# Design review: a minibinder for the Vellamovirus head completion nuclease

## The two chains and the starting site

The target is the head completion nuclease from Vellamovirus; the chain modelled here may be only one domain of it.

Target sequence: MYFCDMNTSIVEWGSEEVIIPYRCPTDGRVHRYYPDFYIKVVSKSGMVSKYLIEVKPKKQTQAPNEKPKRKTASWRREVLTYAKNRAKWSAAEDFCEDRQMKFLILTEEHLGV

The starting design, the first template, is a 63-residue minibinder.

Starting binder sequence: DSEDKIEKLAAAIAFRAARYIMLDSGGKASFKDIKMYRDGNTVFFKIKNDDFDIYISIRIKKR

Folding the sequences together gives this model.
Amino acid sequence: MYFCDMNTSIVEWGSEEVIIPYRCPTDGRVHRYYPDFYIKVVSKSGMVSKYLIEVKPKKQTQAPNEKPKRKTASWRREVLTYAKNRAKWSAAEDFCEDRQMKFLILTEEHLGV
Amino acid sequence: DSEDKIEKLAAAIAFRAARYIMLDSGGKASFKDIKMYRDGNTVFFKIKNDDFDIYISIRIKKR
């Protein structure tokens, strides 16, 4: 069984599911953020670095226009989406600091796409 | 078939992220020895090269 042969490092790391609570600004309740990508890097010297990765279009990492000509439904959705993302990302940063991990937000510019 | 395409896209993105991290860490970004397995909604990769052992976990979200 292939999974069993890899169990010491990956099962221990993968079985510690990362769940990050955050207060969702749309309803004021605590929600759970489940990061999509986890990367552990081990150098040949044995140094271990752990990353939680969020991938977003650059546009979604930028605050929406604070003074639009009209407060359209599309603009209001953009504002709420950004607020939710900022809450998730702030909680993820705190989570990582507490555990000596790094939280990275990577855009198409970082990924070369 | 669409779930398979989503998994392949997620893996491609994760590998690009791993490449970014390897280069940012001052090493070489090559993918010599790649192992993959799945456990439920999570896909795991183990990648080795001369400078790093890289462990990637990708959660495939359900609708």

These structures, and the effects on binding read from them, are computed predictions scored at the interface, not measurements. Whether any of these designs binds in reality is unknown.

The starting binder lays its strand 3 along the target strand F37 to S43, pairing backbone to backbone. Alternate strand 3 residues point to opposite sides. Binder F52, I54, I56 and I58 lie over target V41, I39 and F37, on the same side as binder helix 1, whose I13, Y20 and I21 reach F37, V55, I39, Y51, L104, L106 and H110. Binder D53, Y55, S57 and R59 point the other way, towards the target's N-terminal helix, where I10 and W13 sit. Binder Y37 and F44 also meet that helix.

## Strands 2 and 3 over the N-terminal helix

Step 1 combines A14G + F44Y + Y55F. Introducing the three edits is predicted to raise binding to the target, so they enter the template. On binder strand 3, Y55 lies against K40 and V42; F55 keeps those contacts and adds E12 and W13. On strand 2, F44 touches I10 and G14, while Y44 turns to W13. On helix 1, G14 keeps only a faint contact with F37. Losing the hydroxyl at 55 probably suits the nonpolar surroundings, but the edits came together and none can be credited alone.

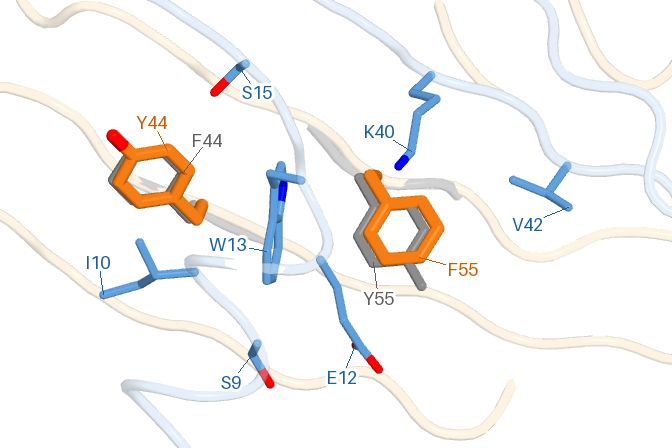
Y55F and F44Y, with the old side chains gray, the new ones orange and target residues including I10, W13, K40 and V42 blue. Only one of the repeated predictions is pictured each time, with dashes for its possible hydrogen bonds; the text follows the consensus of the predictions, so the two can differ.

Step 2 is a single edit, S57A, in the middle of binder strand 3. Given S57A, the variant is expected to surpass the template in binding the target, and it becomes the new template. S57 hydrogen-bonds to target S15 and rests on Y38. A57 gives up that hydrogen bond, keeps Y38 and its backbone pairing, and gains contact with W13. A plausible reason is that alanine, with no hydroxyl, sits more comfortably against the tryptophan's ring.

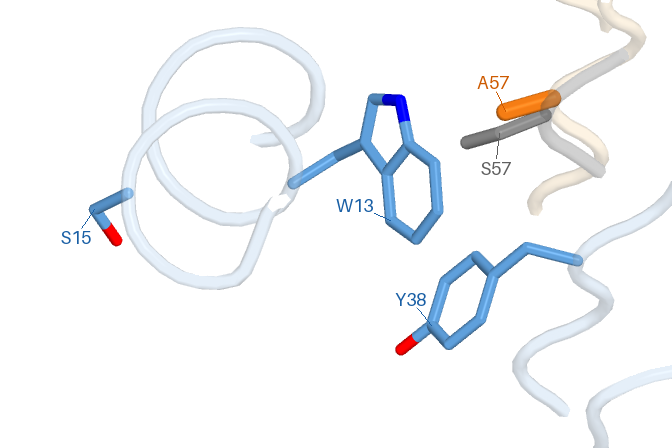
S57A on binder strand 3, beside target W13, S15 and Y38.

## The end of strand 3 and its neighbors

Step 3 tests R59Q, near the end of binder strand 3. According to the prediction, the R59Q variant binds the target worse than the template, which stays unchanged. The R59 side chain hydrogen-bonds to the backbone of target V18 and P35 and lies against Y34 and D36. Q59 keeps the P35 bond and the backbone pairing with D36, but loses V18 and the side-chain packing. Glutamine is shorter and uncharged, so it probably cannot span the same ground.

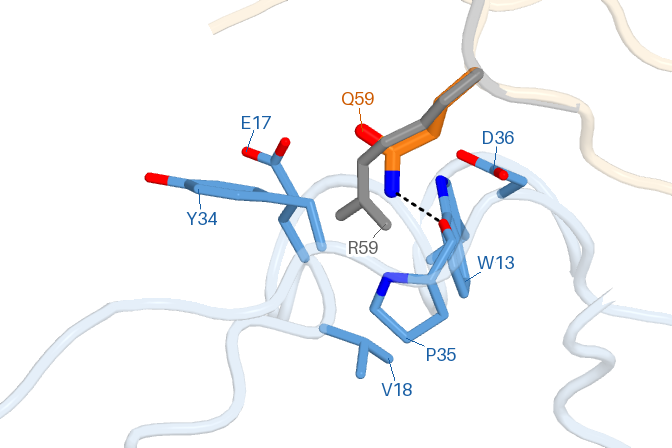
R59Q at the end of binder strand 3, with target V18, Y34, P35 and D36 among the residues drawn.

Step 4 combines R16V on helix 1, Y44W on strand 2 and D53V on strand 3. The model suggests that this combination leaves affinity for the target lower than before, and the template stands. V16 still touches L111 but loses the arginine's hydrogen bond to that residue's backbone and its contact with V113. W44 holds I10 and W13 and adds Y38; V53 keeps only the backbone pairing with V42 that D53 already had. The loss of R16's polar reach is a likely contributor, though the edits cannot be separated.

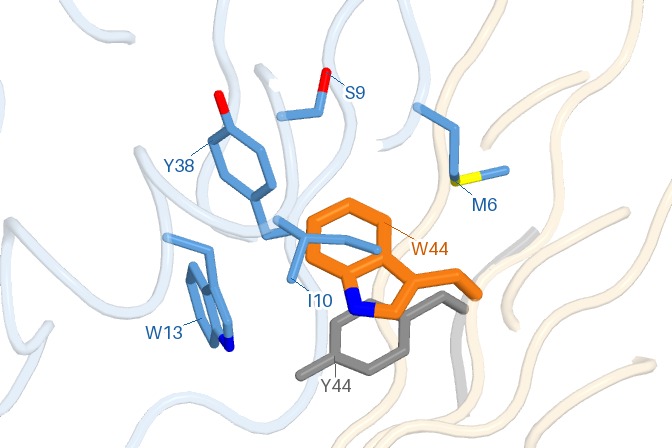
Y44W on binder strand 2, near target M6, S9, I10, W13 and Y38.

Step 5 combines F52Y + A57S + I58A, all on binder strand 3. Introduced into the binder, they give a predicted affinity that is compromised, and none is kept. Y52 holds the same V41 and S43 contacts as F52, and A58 still touches F37, as I58 does. S57 loses W13, while binder Y37 and Y44 both come away from I10. Trimming isoleucine to alanine removes nonpolar surface, which may contribute, but the share of each edit is unknown.

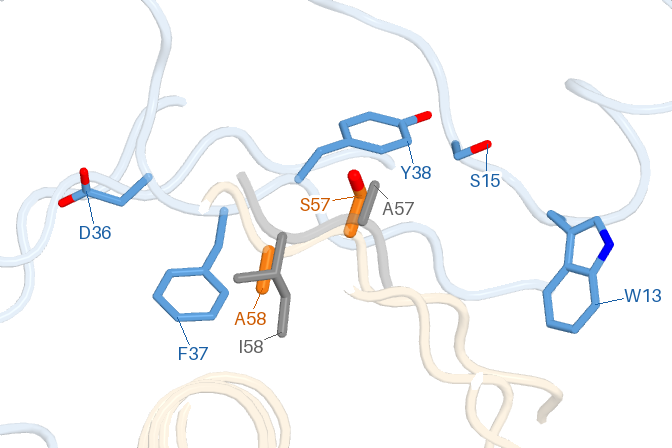
A57S and I58A on binder strand 3, with target W13, S15, F37 and Y38 among the residues drawn.

## F55 and the residues around it

Step 6 changes one residue, F55M. In simulations of the complex with the target, the F55M variant binds far less favorably than the template, which is retained. In the template, F55 sits among target S9, I10, W13 and Y38, and its backbone pairs with K40. The model does not place the methionine variant reliably, so its contacts cannot be read. Methionine is nonpolar but lacks a ring, which hints that this site favors an aromatic side chain.

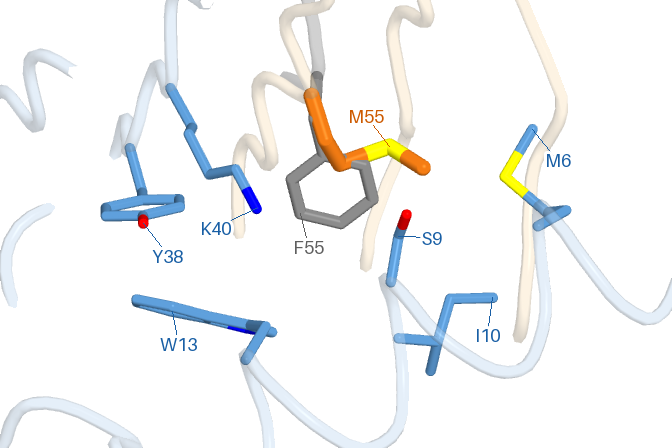
F55M, with the variant laid onto the earlier design's pose, near target S9, I10, W13, Y38 and K40.

Step 7 combines A17I on helix 1, K46T on strand 2 and R59Q on strand 3. Introducing them together is predicted to lower binding to the target sharply, and the template is unchanged. I17 gains contacts with F37, I39, I53, V55, L106 and L111, where A17 makes only light ones, yet neighboring I13 loses V55 and I21 loses L104. K46 touches M6 and hydrogen-bonds to S9; T46 does neither. Q59 loses the arginine's side-chain contacts, as in step 3. The drop is larger than for R59Q alone, so the other edits probably add to it.

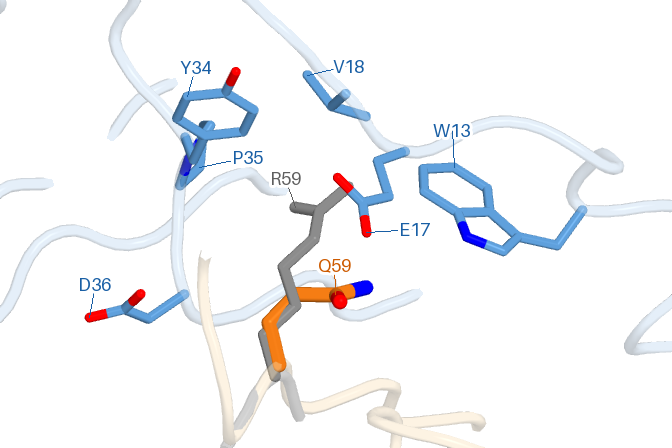
R59Q as it appears in this combination, with target V18, Y34, P35 and D36 among the residues drawn.

Step 8 combines F52Y + D53Y + R59E on strand 3. Given these edits, the variant is expected to fall far short of the template in binding the target, and the template stays. F52 covers V41 and S43, D53 pairs with V42 through its backbone, and R59 reaches V18, Y34, P35 and D36. The predicted pose is too uncertain to show what replaces these contacts. R59E reverses the charge beside target D36, a likely source of repulsion, but the trio cannot be split.

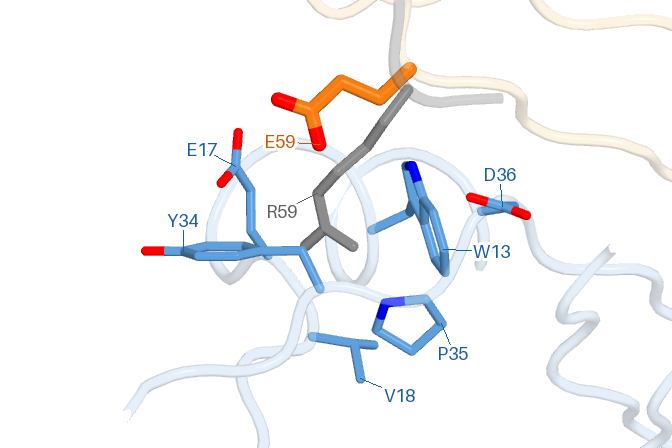
R59E at the end of binder strand 3, with target E17, V18, P35 and D36 among the residues drawn.

## The edge near D5 and M6

Step 9 combines V43L + K46I on strand 2 with D53Y on strand 3. According to the prediction, this variant binds the target better than the template, and all three edits are carried forward. K46 touches M6 and hydrogen-bonds to S9; I46 gives up that bond and lies against D5 and M6. Y53 keeps the backbone pairing with V42 and adds side-chain contact with D5 and V42 and a hydrogen bond to S9. Residue 43 has no lasting target contact either way. The larger side chain at 53 probably helps cover this edge, though the edits are not isolated.

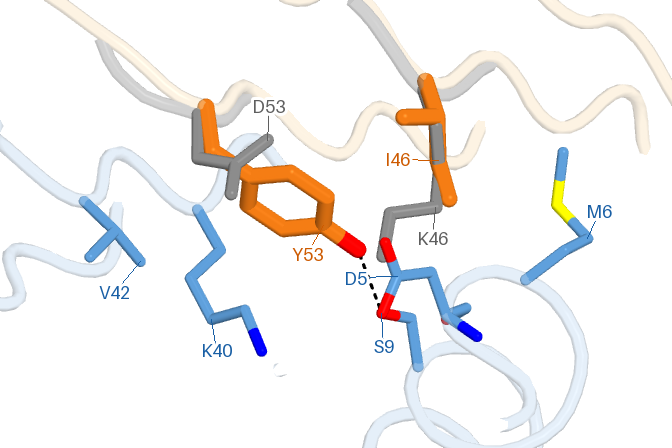
D53Y and K46I, beside target D5, M6, S9, K40 and V42.

Step 10 is I56L, on the strand 3 side that faces target I39. The model suggests that I56L leaves affinity for the target where it was; the template keeps I56. Both side chains rest on I39, and nothing else at the interface shifts. Isoleucine and leucine are equally nonpolar and alike in size, which fits the result.

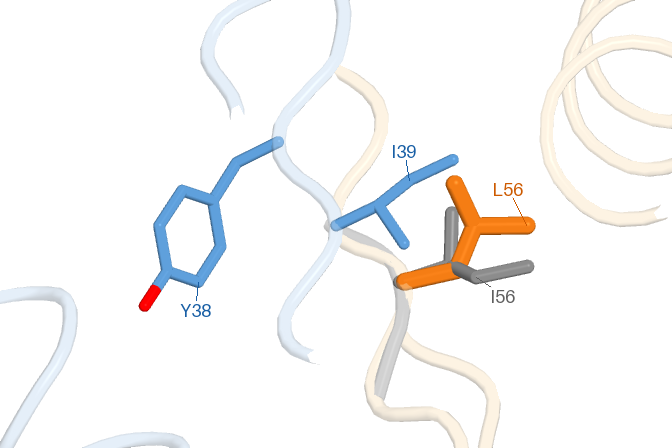
I56L on binder strand 3, against target Y38 and I39.

Step 11 combines R16L + F55Y + R59Q. Introduced into the binder, these edits give a predicted affinity that is severely compromised, and the template stands. They replace R16 at L111 and V113, F55 among S9, I10, W13, Y38 and K40, and R59 at the V18 to D36 stretch. The model is unsure of the new pose, so no replacement contacts can be described. Two arginines are lost and a hydroxyl enters nonpolar surroundings; any of these may matter.

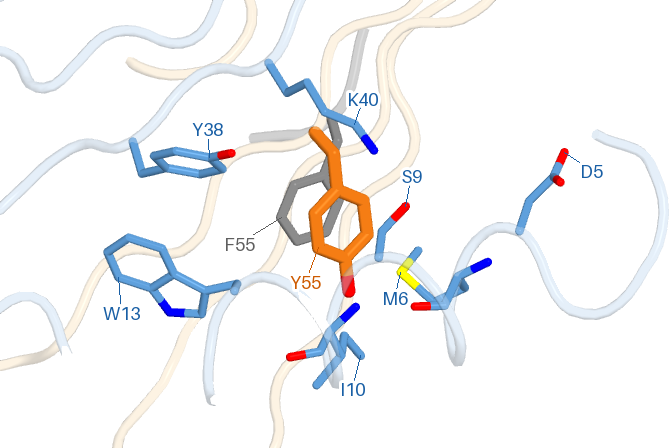
F55Y, with the variant laid onto the earlier design's pose, near target I10, W13, Y38 and K40.

Step 12 is K48E, on binder strand 2. In simulations of the complex with the target, the K48E variant binds about as favorably as the template, which keeps K48. K48 forms a salt bridge with target D5; E48 forms one with K44 instead. Y53 loses its S9 hydrogen bond but gains F3. Each charge finds an opposite partner, which may be why the swap is tolerated.

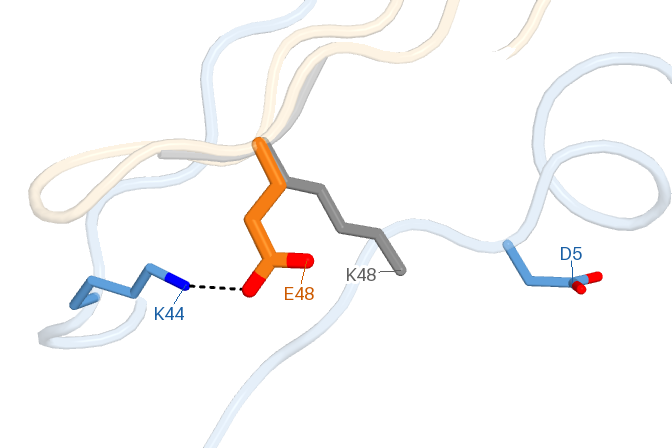
K48E on binder strand 2, between target D5 and K44.

## The core and the aromatic patch

Step 13 is I56S, at the position tested in step 10. Introducing I56S is predicted to lower binding to the target, and I56 remains. I56 rests on I39; S56 loses that contact and hydrogen-bonds to the backbone of Y38 instead. Serine is small and polar, so the new bond probably does not repay the lost nonpolar contact.

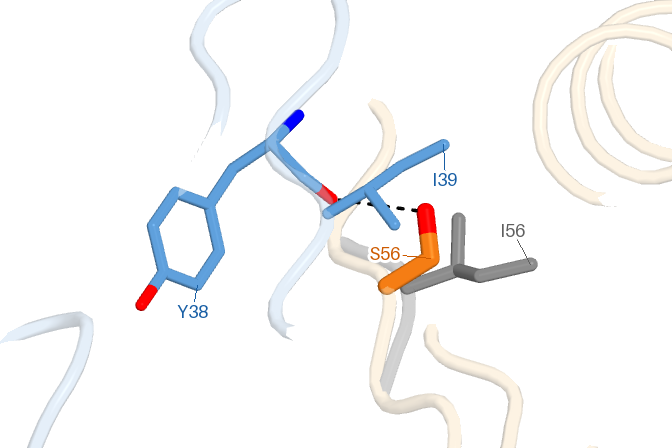
I56S on binder strand 3, against target Y38 and I39.

Step 14 combines A10V on helix 1, Y53I on strand 3 and K61E in the loop beyond it. Given these edits, the variant is expected to fall short of the template in binding the target, and none is adopted. V10 makes firmer contact with F37 than A10. I53 keeps the V42 backbone pairing but loses D5 and the S9 hydrogen bond, and E61 loses K61's salt bridge with D36. Placing a negative charge near D36 is an unfavorable change, but its share is not isolated.

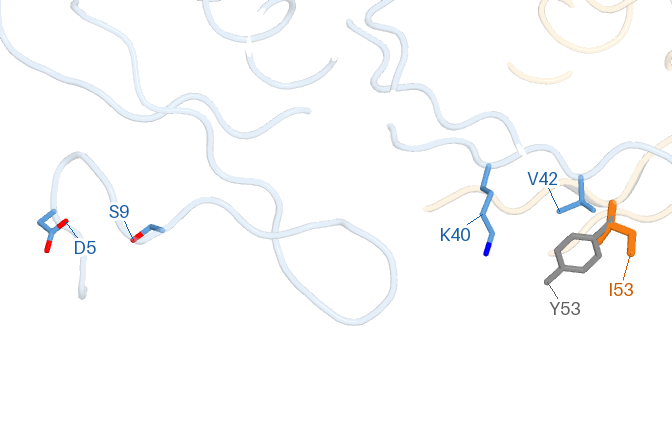
Y53I on binder strand 3, near target D5, S9, K40 and V42.

Step 15 is I21F, on binder helix 1. According to the prediction, the I21F variant binds the target much worse than the template, which is kept. I21 touches I39, Y51 and L104; F21 holds only Y51. Nearby, I13 loses V55 and R16 loses V113. The larger ring probably does not fit the space that isoleucine fills.

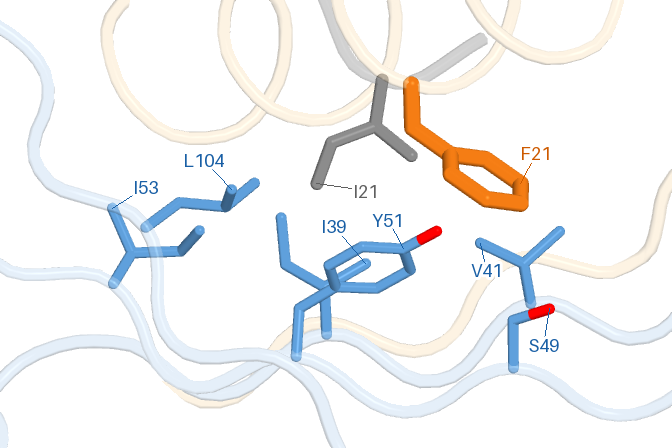
I21F on binder helix 1, with target I39, Y51, I53 and L104 among the residues drawn.

Step 16 combines M36W on strand 1 with F55S + A57M on strand 3. The model suggests that this combination leaves affinity for the target far lower than before, so the template stays. S55 keeps W13 and the K40 backbone pairing but loses the rest of F55's packing, against S9, I10, Y38 and K40. M57 keeps the contacts A57 had, and residue 36 is only marginally involved before and after. Serine's small, polar side chain is a likely contributor, though the edits remain entangled.

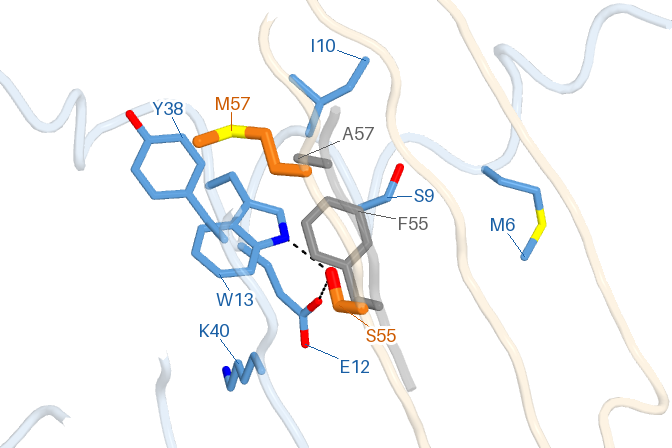
F55S and A57M on binder strand 3, with target S9, I10, W13, Y38 and K40 among the residues drawn.

## The final design and what this target wants

The best design is the template from step 9. It carries A14G, V43L, F44Y, K46I, D53Y, Y55F and S57A, and is predicted to bind far better than the start.

Final binder sequence: DSEDKIEKLAAAIGFRAARYIMLDSGGKASFKDIKMYRDGNTLYFIIKNDDFYIFIAIRIKKR

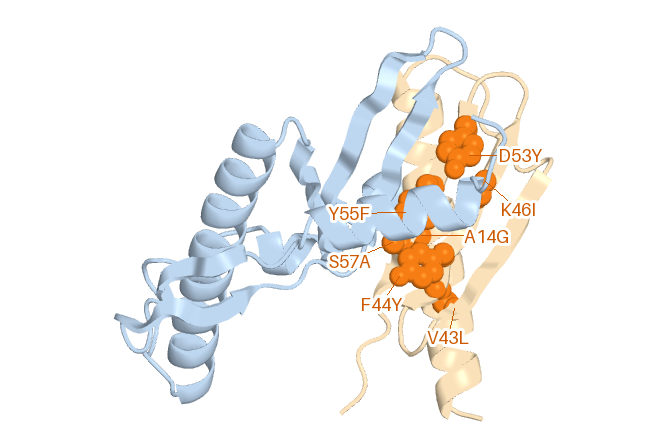
The whole final complex, with the target pale blue, the binder pale orange and the side chains that differ from the start as orange spheres.

The predictions favor a binder strand paired with target F37 to S43, with a different need on each side. Towards I10 and W13, position 55 wants phenylalanine: methionine alone is predicted to be far worse, and tyrosine and serine fare badly in combinations. Position 57 wants a small side chain without a hydroxyl; alanine improves on serine when tested alone. Position 59 wants arginine, since glutamine alone weakens the prediction, and a negative charge near D36 looks unwise.

On the other side, position 56 needs a nonpolar side chain: leucine matches isoleucine, while serine does not. On helix 1, I21 should stay, because phenylalanine there is predicted to cost a great deal. R16 also looks worth keeping for L111 and V113, though its replacements were tested only alongside other edits.

Near D5 and M6, I46 and Y53 belong to a favorable set, but neither is proven alone, and D53Y also appears in a failed combination. Y44 is similarly supported only in company. Position 48 accepts either charge, given a partner in D5 or K44. Above all, the predictions advise against polar or poorly fitting side chains in the nonpolar contacts, and against giving up the arginine at 59.